Engineer: The target is the HTH-type transcriptional repressor NanR: MGLMNAFDSQTEDSSPAIGRNLRSRPLARKKLSEMVEEELEQMIRRREFGEGEQLPSERELMAFFNVGRPSVREALAALKRKGLVQINNGERARVSRPSADTIIGELSGMAKDFLSHPGGIAHFEQLRLFFESSLVRYAAEHATDEQIDLLAKALEINSQSLDNNAAFIRSDVDFHRVLAEIPGNPIFMAIHVALLDWLIAARPTVTDQALHEHNNVSYQQHIAIVDAIRRHDPDEADRALQSHLNSVSATWHAFGQTTNKKK

The starting nanobody, numbered sequentially along the chain, is: QVQLVESGGGLVQAGGSLRLSCAASGFTFEILMMAWYRQAPGKEREWVAAILAESDFIRYADSVKGRFTISRDNAKNTVYLQMNSLKPEDTAVYYCNVVSEKNEDSVEQYWGQGTQVTVSA

Predicted structure:
């Protein structure tokens, strides 16, 4: 206690004055975890720790920053959420490279809020349309025979999943993921999967029969898109995609009008 | 009984060198970090350098980077500070700081009595 208490006394009172700074103590602790997070992040970005390198242990970080274990754990959890560290049970945290999925995933809370506002779904549907329009034109112009075969295999799985609504949703996401893979940019795949996840999460609950009928229509529309890509016809691929996405939007809008009234 | 025994201080001409050492004994819990602080007359105590006991992780204050080197000998529980290219502004009482585990969720700091370093112009 000796010199540490003297040091604290030199910078501020050892006891809080009544009616002064009493409320700031909880904020100061929260600030400490944020300061630990920020400093560790800067060290990682400056490459003071290499990719895959272990950080100091939680106990050592407590000592270095002079904070309790909860503050260190909060900082490490925030770094994990940012994709800057990996934390495995029983091991010290390791520096990691943020993936495209991690970067896009950080936007999910904001996307949920935006989708809840009037017109929010329509804005994300427009983003999806612009994005996928470009993807199908690119695929029609540039996809290799091997890439077209992968898309055709994804379409076959889509067909085989028509009997199970959950399986169809998974196969639909996978079909669009394969399409987004063709340019070779991992950001495109991450954006596309995230857009689908966000739009799907915003959809109303509907009957299994309504989903089945929708899925059948979607499958037929996917055939038209793949056929245009096989023919290397970017204008037709784009027309087929726009017809598909407009149909999807109209169907889910109609579902929302009837389902919300029944609830 | 925790003891921190500092040595190596003294008077030196500007541009000269000193080596401080601090031997730690009497700890019942694991030592996690060793560090040096300094306090010049009329100023607040400031951090100078820190070294973790286990990890190869060392940090220096900007004012001493490139001139001072911290090192440790874990077998002797001793931390060193090699101070080169000393300036009159480095004149201060230098304190050894050791941080040990206190319990699962907290740490405890210990301080030496300090050693005077005086750098004359």
């Amino acid at each position: 206690m000796g010199l540490m208490n003297a040091f604290d006394s030199q910078t501020e009172d050892s006891s809080p004055a009544i009616g002064r700074n009493l409320r700031s103590r909880p904020l100061a602790r929260k600030k400490l975890s944020e300061m630990v997070e920020e400093e560790l992040e800067q060290m990682i970005r400056r490459r003071e720790f290499g990719e895959g390198e272990q950080l100091p242990s939680e106990r050592e970080l407590m000592a270095f920053f002079n904070v309790g274990r909860p503050s260190v754990r909060e900082a490490l959890a925030a770094l994990k959420r940012k994709g800057l560290v990996q934390i495995n049970n029983g091991e010290r945290a390791r520096v990691s490279r943020p993936s495209a999925d991690t970067i896009i995933g950080e936007l999910s809370g904001m996307a949920k809020d935006f989708l809840s506002h009037p017109g929010g779904i329509a804005h994300f549907e427009q983003l999806r349309l612009f994005f996928e329009s470009s993807l199908v034109r690119y695929a029609a112009e540039h996809a290799t025979d091997e890439q077209i075969d992968l898309l055709a295999k994804a379409l076959e799985i889509n067909s085989q999943s028509l009997d199970n609504n959950a399986a169809f949703i998974r196969s639909d996401v996978d079909f669009h993921r394969v399409l987004a893979e063709i340019p070779g940019n991992p950001i495109f795949m991450a954006i596309h999967v995230a857009l689908l996840d966000w739009l799907i999460a915003a959809r109303p609950t509907v009957t299994d029969q309504a989903l089945h009928e929708h899925n059948n229509v979607s499958y037929q529309q996917h055939i038209a898109i793949v056929d245009a890509i096989r023919r290397h016809d970017p204008d037709e691929a784009d027309r087929a995609l726009q017809s598909h996405l407009n149909s999807v939007s109209a169907t889910w809008h109609a579902f929302g009008q009837t389902t919300n009234k029944k609830k | 009984q925790v003891q921190l025994v500092e040595s190596g201080g003294g008077l030196v001409q500007a541009g000269g060198s000193l080596r401080l050492s601090c031997a730690a004994s009497g700890f019942t819990f694991e030592i996690l970090m060793m560090a040096w602080y300094r306090q010049a007359p009329g100023k607040e105590r400031e951090w100078v350098a820190a070294i973790l006991a286990e990890s190869d992780f060392i940090r220096y204050a900007d004012s001493v980077k490139g001139r001072f080197t911290i090192s440790r000998d874990n077998a002797k529980n001793t931390v060193y500070l090699q101070m080169n290219s000393l300036k009159p502004e480095d004149t201060a009482v230098y304190y050894c700081n050791v941080v040990s585990e206190k319990n699962e969720d907290s740490v405890e700091q210990y301080w030496g009595q300090g050693t005077q370093v005086t750098v004359s112009a």

Analyst: All the structures and binding effects here are computed predictions rather than measurements.

Engineer: What happens when the binder takes L32F, E54L and V99L together?

Analyst: The mutant ranks far worse. In the parent sequence, L32 in CDR1 rests against the target's R59 and A63, V99 in CDR3 also meets A63, and E54 in CDR2 has a backbone hydrogen bond with target E60. The model cannot place the mutant reliably. Larger side chains may crowd the surface around A63, but no single substitution can be blamed.

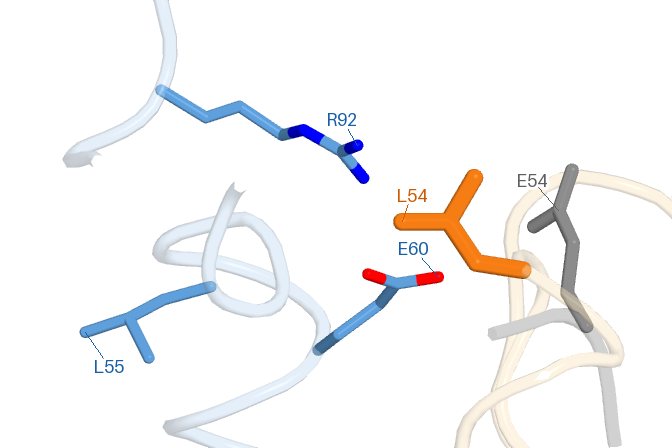
E54L is shown near target L55, E60 and R92, with the old side chain gray, the new one orange and target residues blue. Throughout, dashed lines are the polar contacts of just the one model drawn; the text counts only contacts that most of the models share.

Engineer: And F57Y alone, in CDR2?

Analyst: It is predicted to be very harmful. F57 lies against the target's M43, F49, P56 and F64, a hydrophobic patch, and with tyrosine no dependable binding arrangement emerges. The only addition is a hydroxyl, so the patch probably lacks either room or a hydrogen-bonding partner for it.

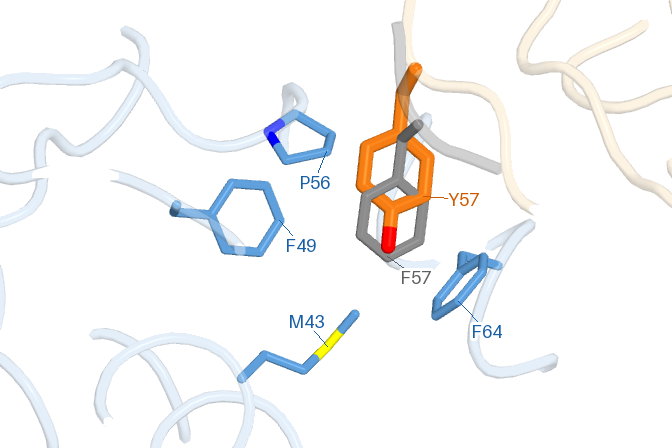
F57Y is shown with target M43, F49, P56 and F64.

Engineer: What about D105Y in CDR3?

Analyst: That mutant is far less likely to bind, by the model. D105 holds target R69 through a backbone-to-backbone hydrogen bond, packing and a salt bridge. With tyrosine, the binder's placement becomes uncertain. Trading a small acid for a bulky neutral ring plausibly undoes this anchor.

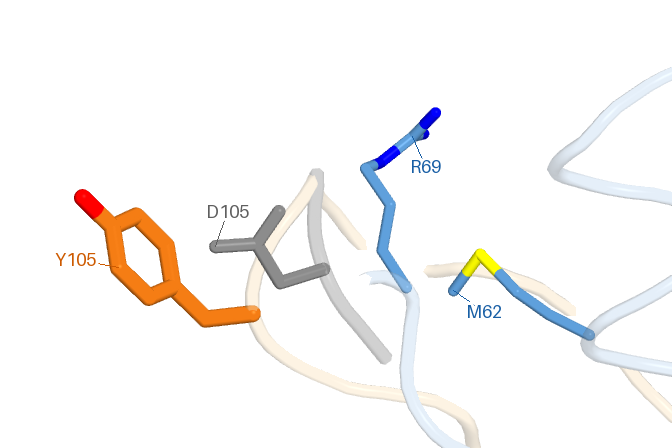
D105Y is shown with target M62 and R69, the mutant laid onto the earlier design's pose.

Engineer: How does A53T in CDR2 fare?

Analyst: It ranks better and becomes the parent sequence. Both alanine and threonine only graze target E60, but the binder shifts: its L52 now reaches target F64, and its E54 gains a hydrogen bond to target S57. The branched threonine may help indirectly, by repositioning its neighbors.

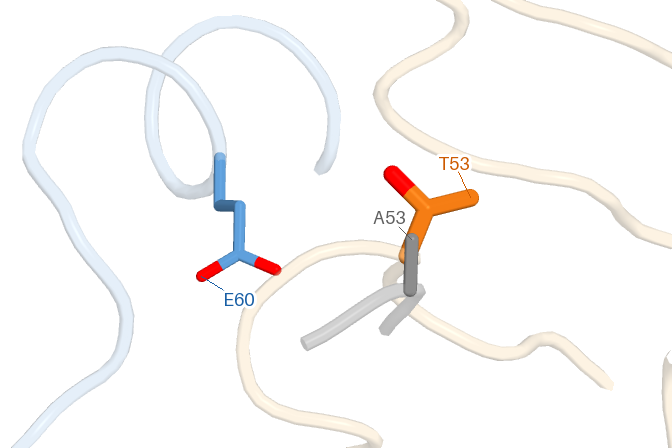
A53T is shown beside target E60.

Engineer: On that background, what do F57Y, V99L and E104P do?

Analyst: They are predicted to be strongly deleterious. The parent sequence has F57 on the hydrophobic patch, V99 on target A63 and a backbone hydrogen bond between E104 and target R69, whereas the mutant has no trustworthy pose. Proline restricts the backbone, but F57Y was damaging alone and could account for the result.

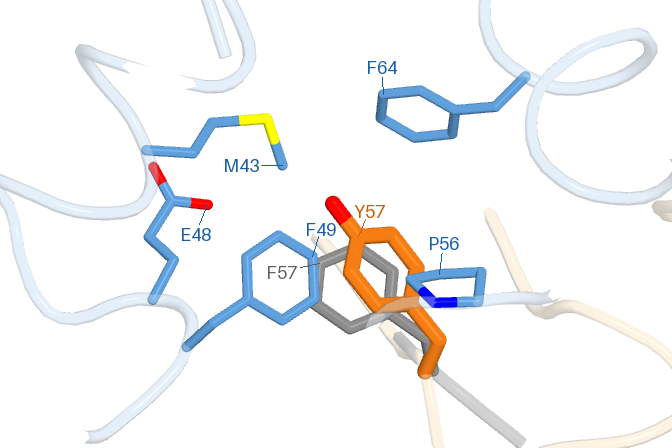
F57Y is shown with target M43, E48, F49, P56 and F64, the mutant laid onto the earlier design's pose.

Engineer: Suppose we combine E30P in CDR1, D56G in CDR2 and E101L in CDR3.

Analyst: The combination is predicted to be beneficial, and all three carry forward into the parent sequence. E30 and E101 each give up a salt bridge to target R59, which their replacements hardly reach. Position 56 only brushes target E60 before and after. These contacts don't explain the gain. Less negative charge near E60 or altered loop shapes might, but the contributions can't be separated.

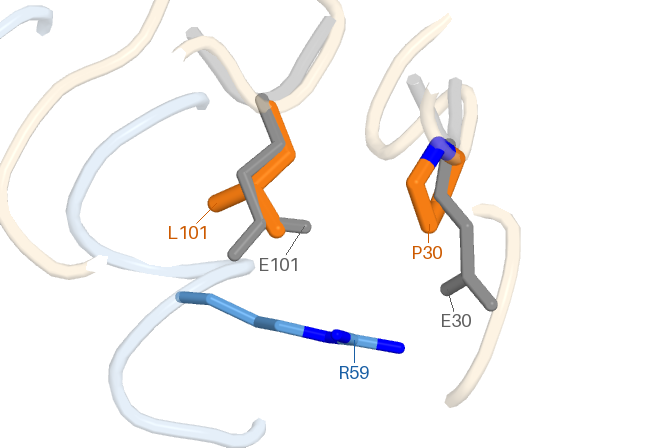
E101L and E30P are shown around target R59.

Engineer: What follows from G56T, V99L and L101P?

Analyst: This mutant is predicted to bind much more weakly. L99 keeps target A63 and adds N66, P101 stays marginal to target R59, and T56 has no consistent contact. Meanwhile the binder's E54 loses its links to target S57 and R59, and its S55 leaves target P56. Replacing the flexible glycine may distort CDR2, although V99L has also appeared in other poorly ranked combinations.

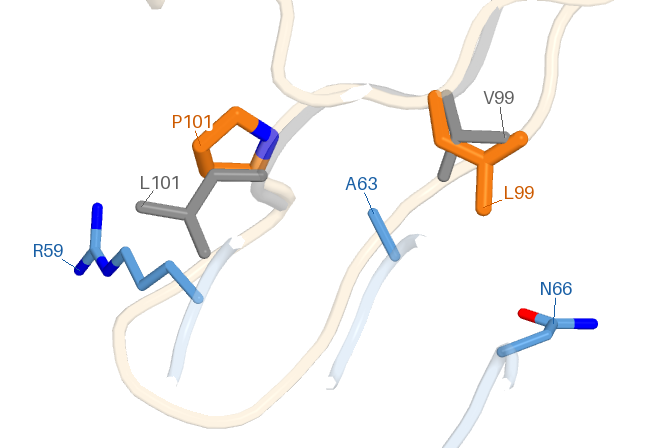
V99L and L101P are shown with target R59, A63 and N66, the old binder laid onto the new pose.

Engineer: Does Q109I in CDR3 change anything?

Analyst: It is predicted to be neutral, so the parent sequence stays. Glutamine and isoleucine both merely skim target N66, which suggests that a hydrophobic side chain has little to bury here.

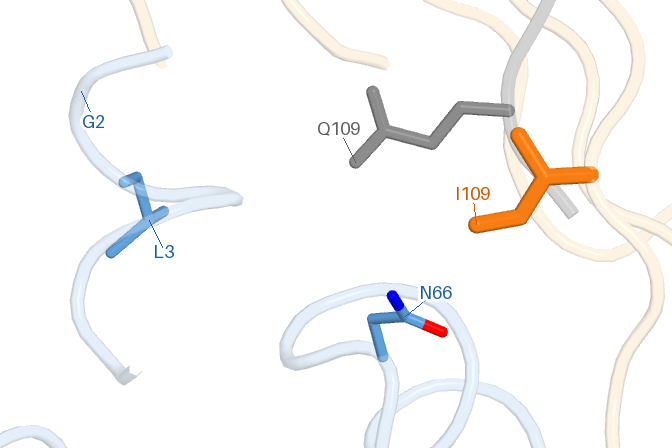
Q109I is shown with target G2, L3 and N66.

Engineer: Where do L32F, L52T and E54R lead?

Analyst: To a mutant that ranks far worse. F32 trades target A63 for E60, and the smaller, polar T52 loses target P56 and F64. R54 keeps the backbone bond to E60 but loses the glutamate's hydrogen bond to target S57 and salt bridge to target R59. In the shifted pose, binder L101 meets target R59 and binder E104 forms a salt bridge with target R69, apparently too little to compensate.

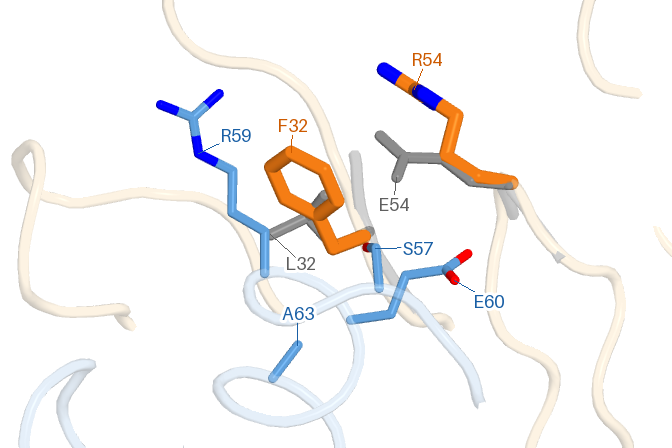
E54R and L32F are shown with target S57, R59, E60 and A63.

Engineer: How about P30R, F57V and D105T?

Analyst: The model makes this one less likely to bind. R30 brings a positive charge close to target R59. V57 still meets target F49 and P56 but falls short of M43 and F64, and T105 keeps only the backbone bond to target R69. Binder S55 also leaves target P56, and the binder's own R59 loses its salt bridge to target E39. Any of these could contribute.

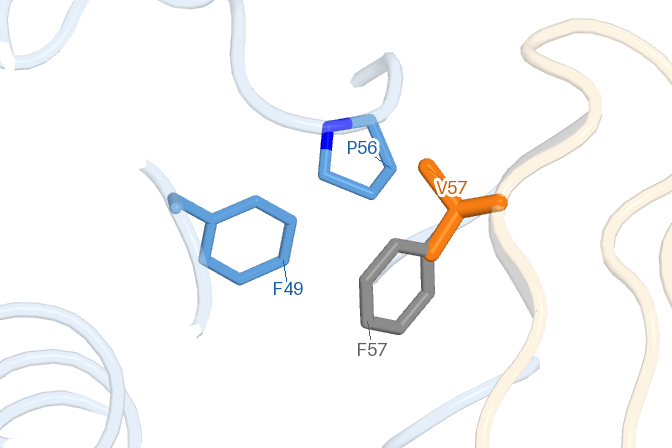
F57V is shown with target F49 and P56, the old binder laid onto the new pose.

Engineer: And L32K and F57I, with S106Y in CDR3?

Analyst: Together they are predicted to be harmful. K32 loses target A63 and sits against the like-charged target R59. I57, like valine, misses target M43 and F64, suggesting that the patch needs phenylalanine's reach. Y106 gains packing on target G68 and, as the pose moves, L101 meets target R59. However, binder S55 leaves target P56, and the salt bridges from binder E54 to target R59 and binder R59 to target E39 disappear.

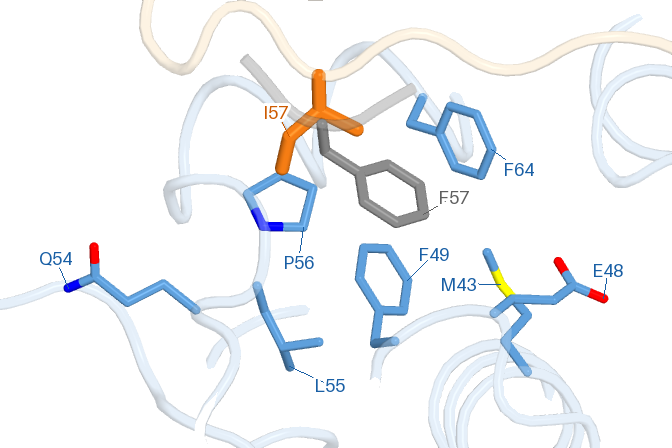
F57I is shown with target M43, E48, F49, Q54, L55, P56 and F64.

Engineer: What is the prediction for M33Y in CDR1, plus T53K and E54F?

Analyst: Weaker binding is predicted. Y33 retains methionine's contacts with target A63 and F64, and K53 remains peripheral to target E60. F54 stays on E60 but cannot replace the acid's polar links to target S57 and R59. The pose shifts, bringing binder V107 onto target N66 and taking binder R59 off target F64. The lost polar links are a plausible cause, though not an isolated one.

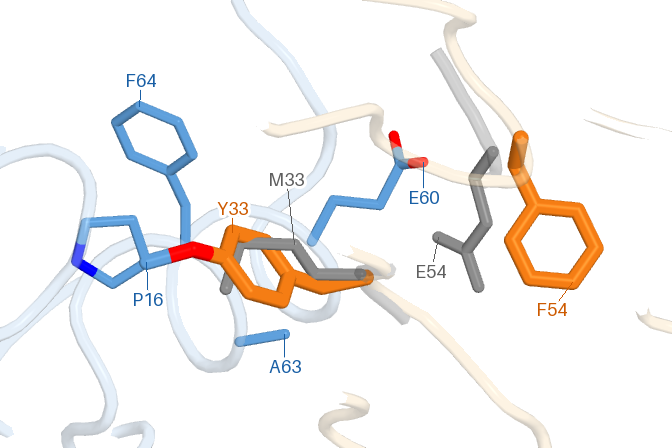
E54F and M33Y are shown with target P16, E60, A63 and F64, the old binder laid onto the new pose.

Engineer: What do L52V, G56M and S106T do?

Analyst: They rank worse. V52 keeps target E60 but, like threonine, loses P56 and F64, so leucine's length seems useful. M56 finds no stable partner, and position 106 stays at the fringe of target M62. The binder moves, losing the S55 contact with target P56 and its R59 salt bridge to target E39.

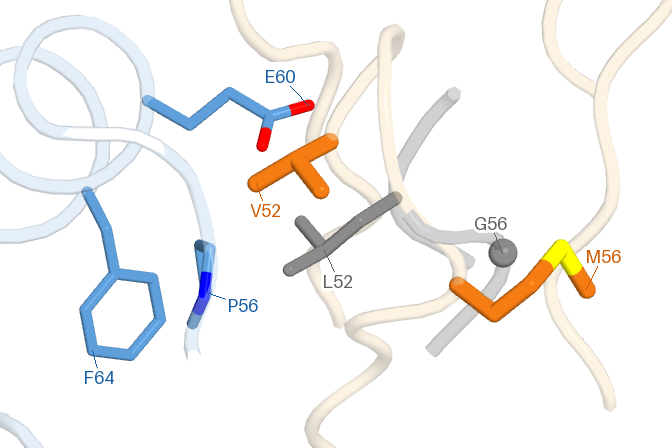
L52V and G56M are shown with target P56, E60 and F64.

Engineer: What about P30T by itself?

Analyst: It is predicted to be harmless, with no clear gain, so proline stays. Both residues make only glancing contact with target R59, and proline's rigidity doesn't appear essential.

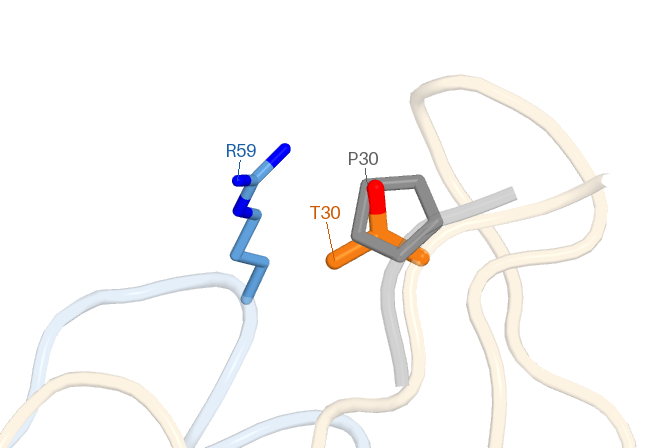
P30T is shown beside target R59.

Engineer: And E54N, E104Y and D105E?

Analyst: That set is predicted to be deleterious. N54 stays on target E60 but loses S57 and R59. Y104 keeps the backbone bond to target R69, adds packing there and hydrogen-bonds to target R73, while L101 gains contact with target R59. E105 retains only its backbone bond to R69, losing the salt bridge and packing despite having the same charge. Aspartate's shorter reach may suit that spot, and any benefit from Y104 is masked.

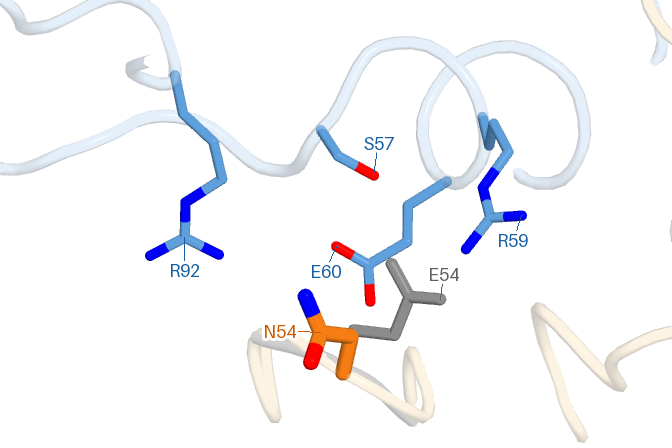
E54N is shown with target S57, R59, E60 and R92.

Engineer: Which design comes out best overall?

Analyst: The one carrying E30P, A53T, D56G and E101L. It ranks far better than the start, with a confidently predicted interface. Its sequence is: QVQLVESGGGLVQAGGSLRLSCAASGFTFPILMMAWYRQAPGKEREWVAAILTESGFIRYADSVKGRFTISRDNAKNTVYLQMNSLKPEDTAVYYCNVVSLKNEDSVEQYWGQGTQVTVSA

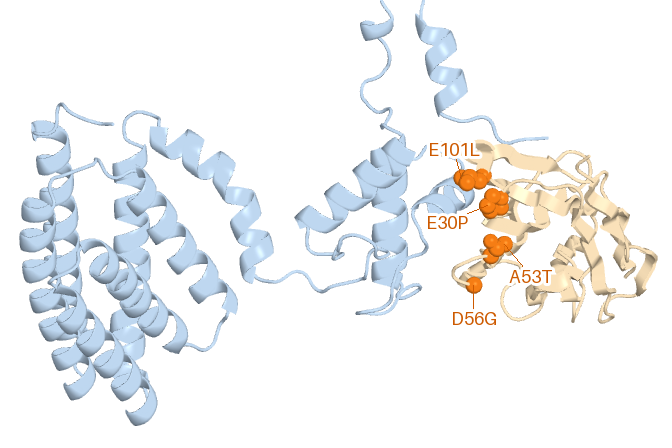
The final complex is shown with the target pale blue, the binder pale orange and the side chains that differ from the start as orange spheres.

Engineer: So what does this target want from a binder?

Analyst: The predictions favor phenylalanine at binder position 57, covering target M43, F49, P56 and F64, with L52 alongside. They also favor aspartate at 105, paired with target R69. These have the firmest support, because tyrosine alone at 57 or 105 is predicted to be very harmful.

In the best design, the binder's L32, M33, V99 and V107 form a hydrophobic surface around target A63. Its E54 engages target S57 and R59, its S55 hydrogen-bonds to E60, and its R59 pairs with target E39 and E48. Threonine at 53 is favored, apparently indirectly, while 30 and 109 tolerate some change.

On the weaker evidence of combined substitutions, the predictions favor keeping glycine at 56 and the acid at 54. They argue against shortening 52 or 57, enlarging 32 or 99, and placing positive charge beside the target's R59.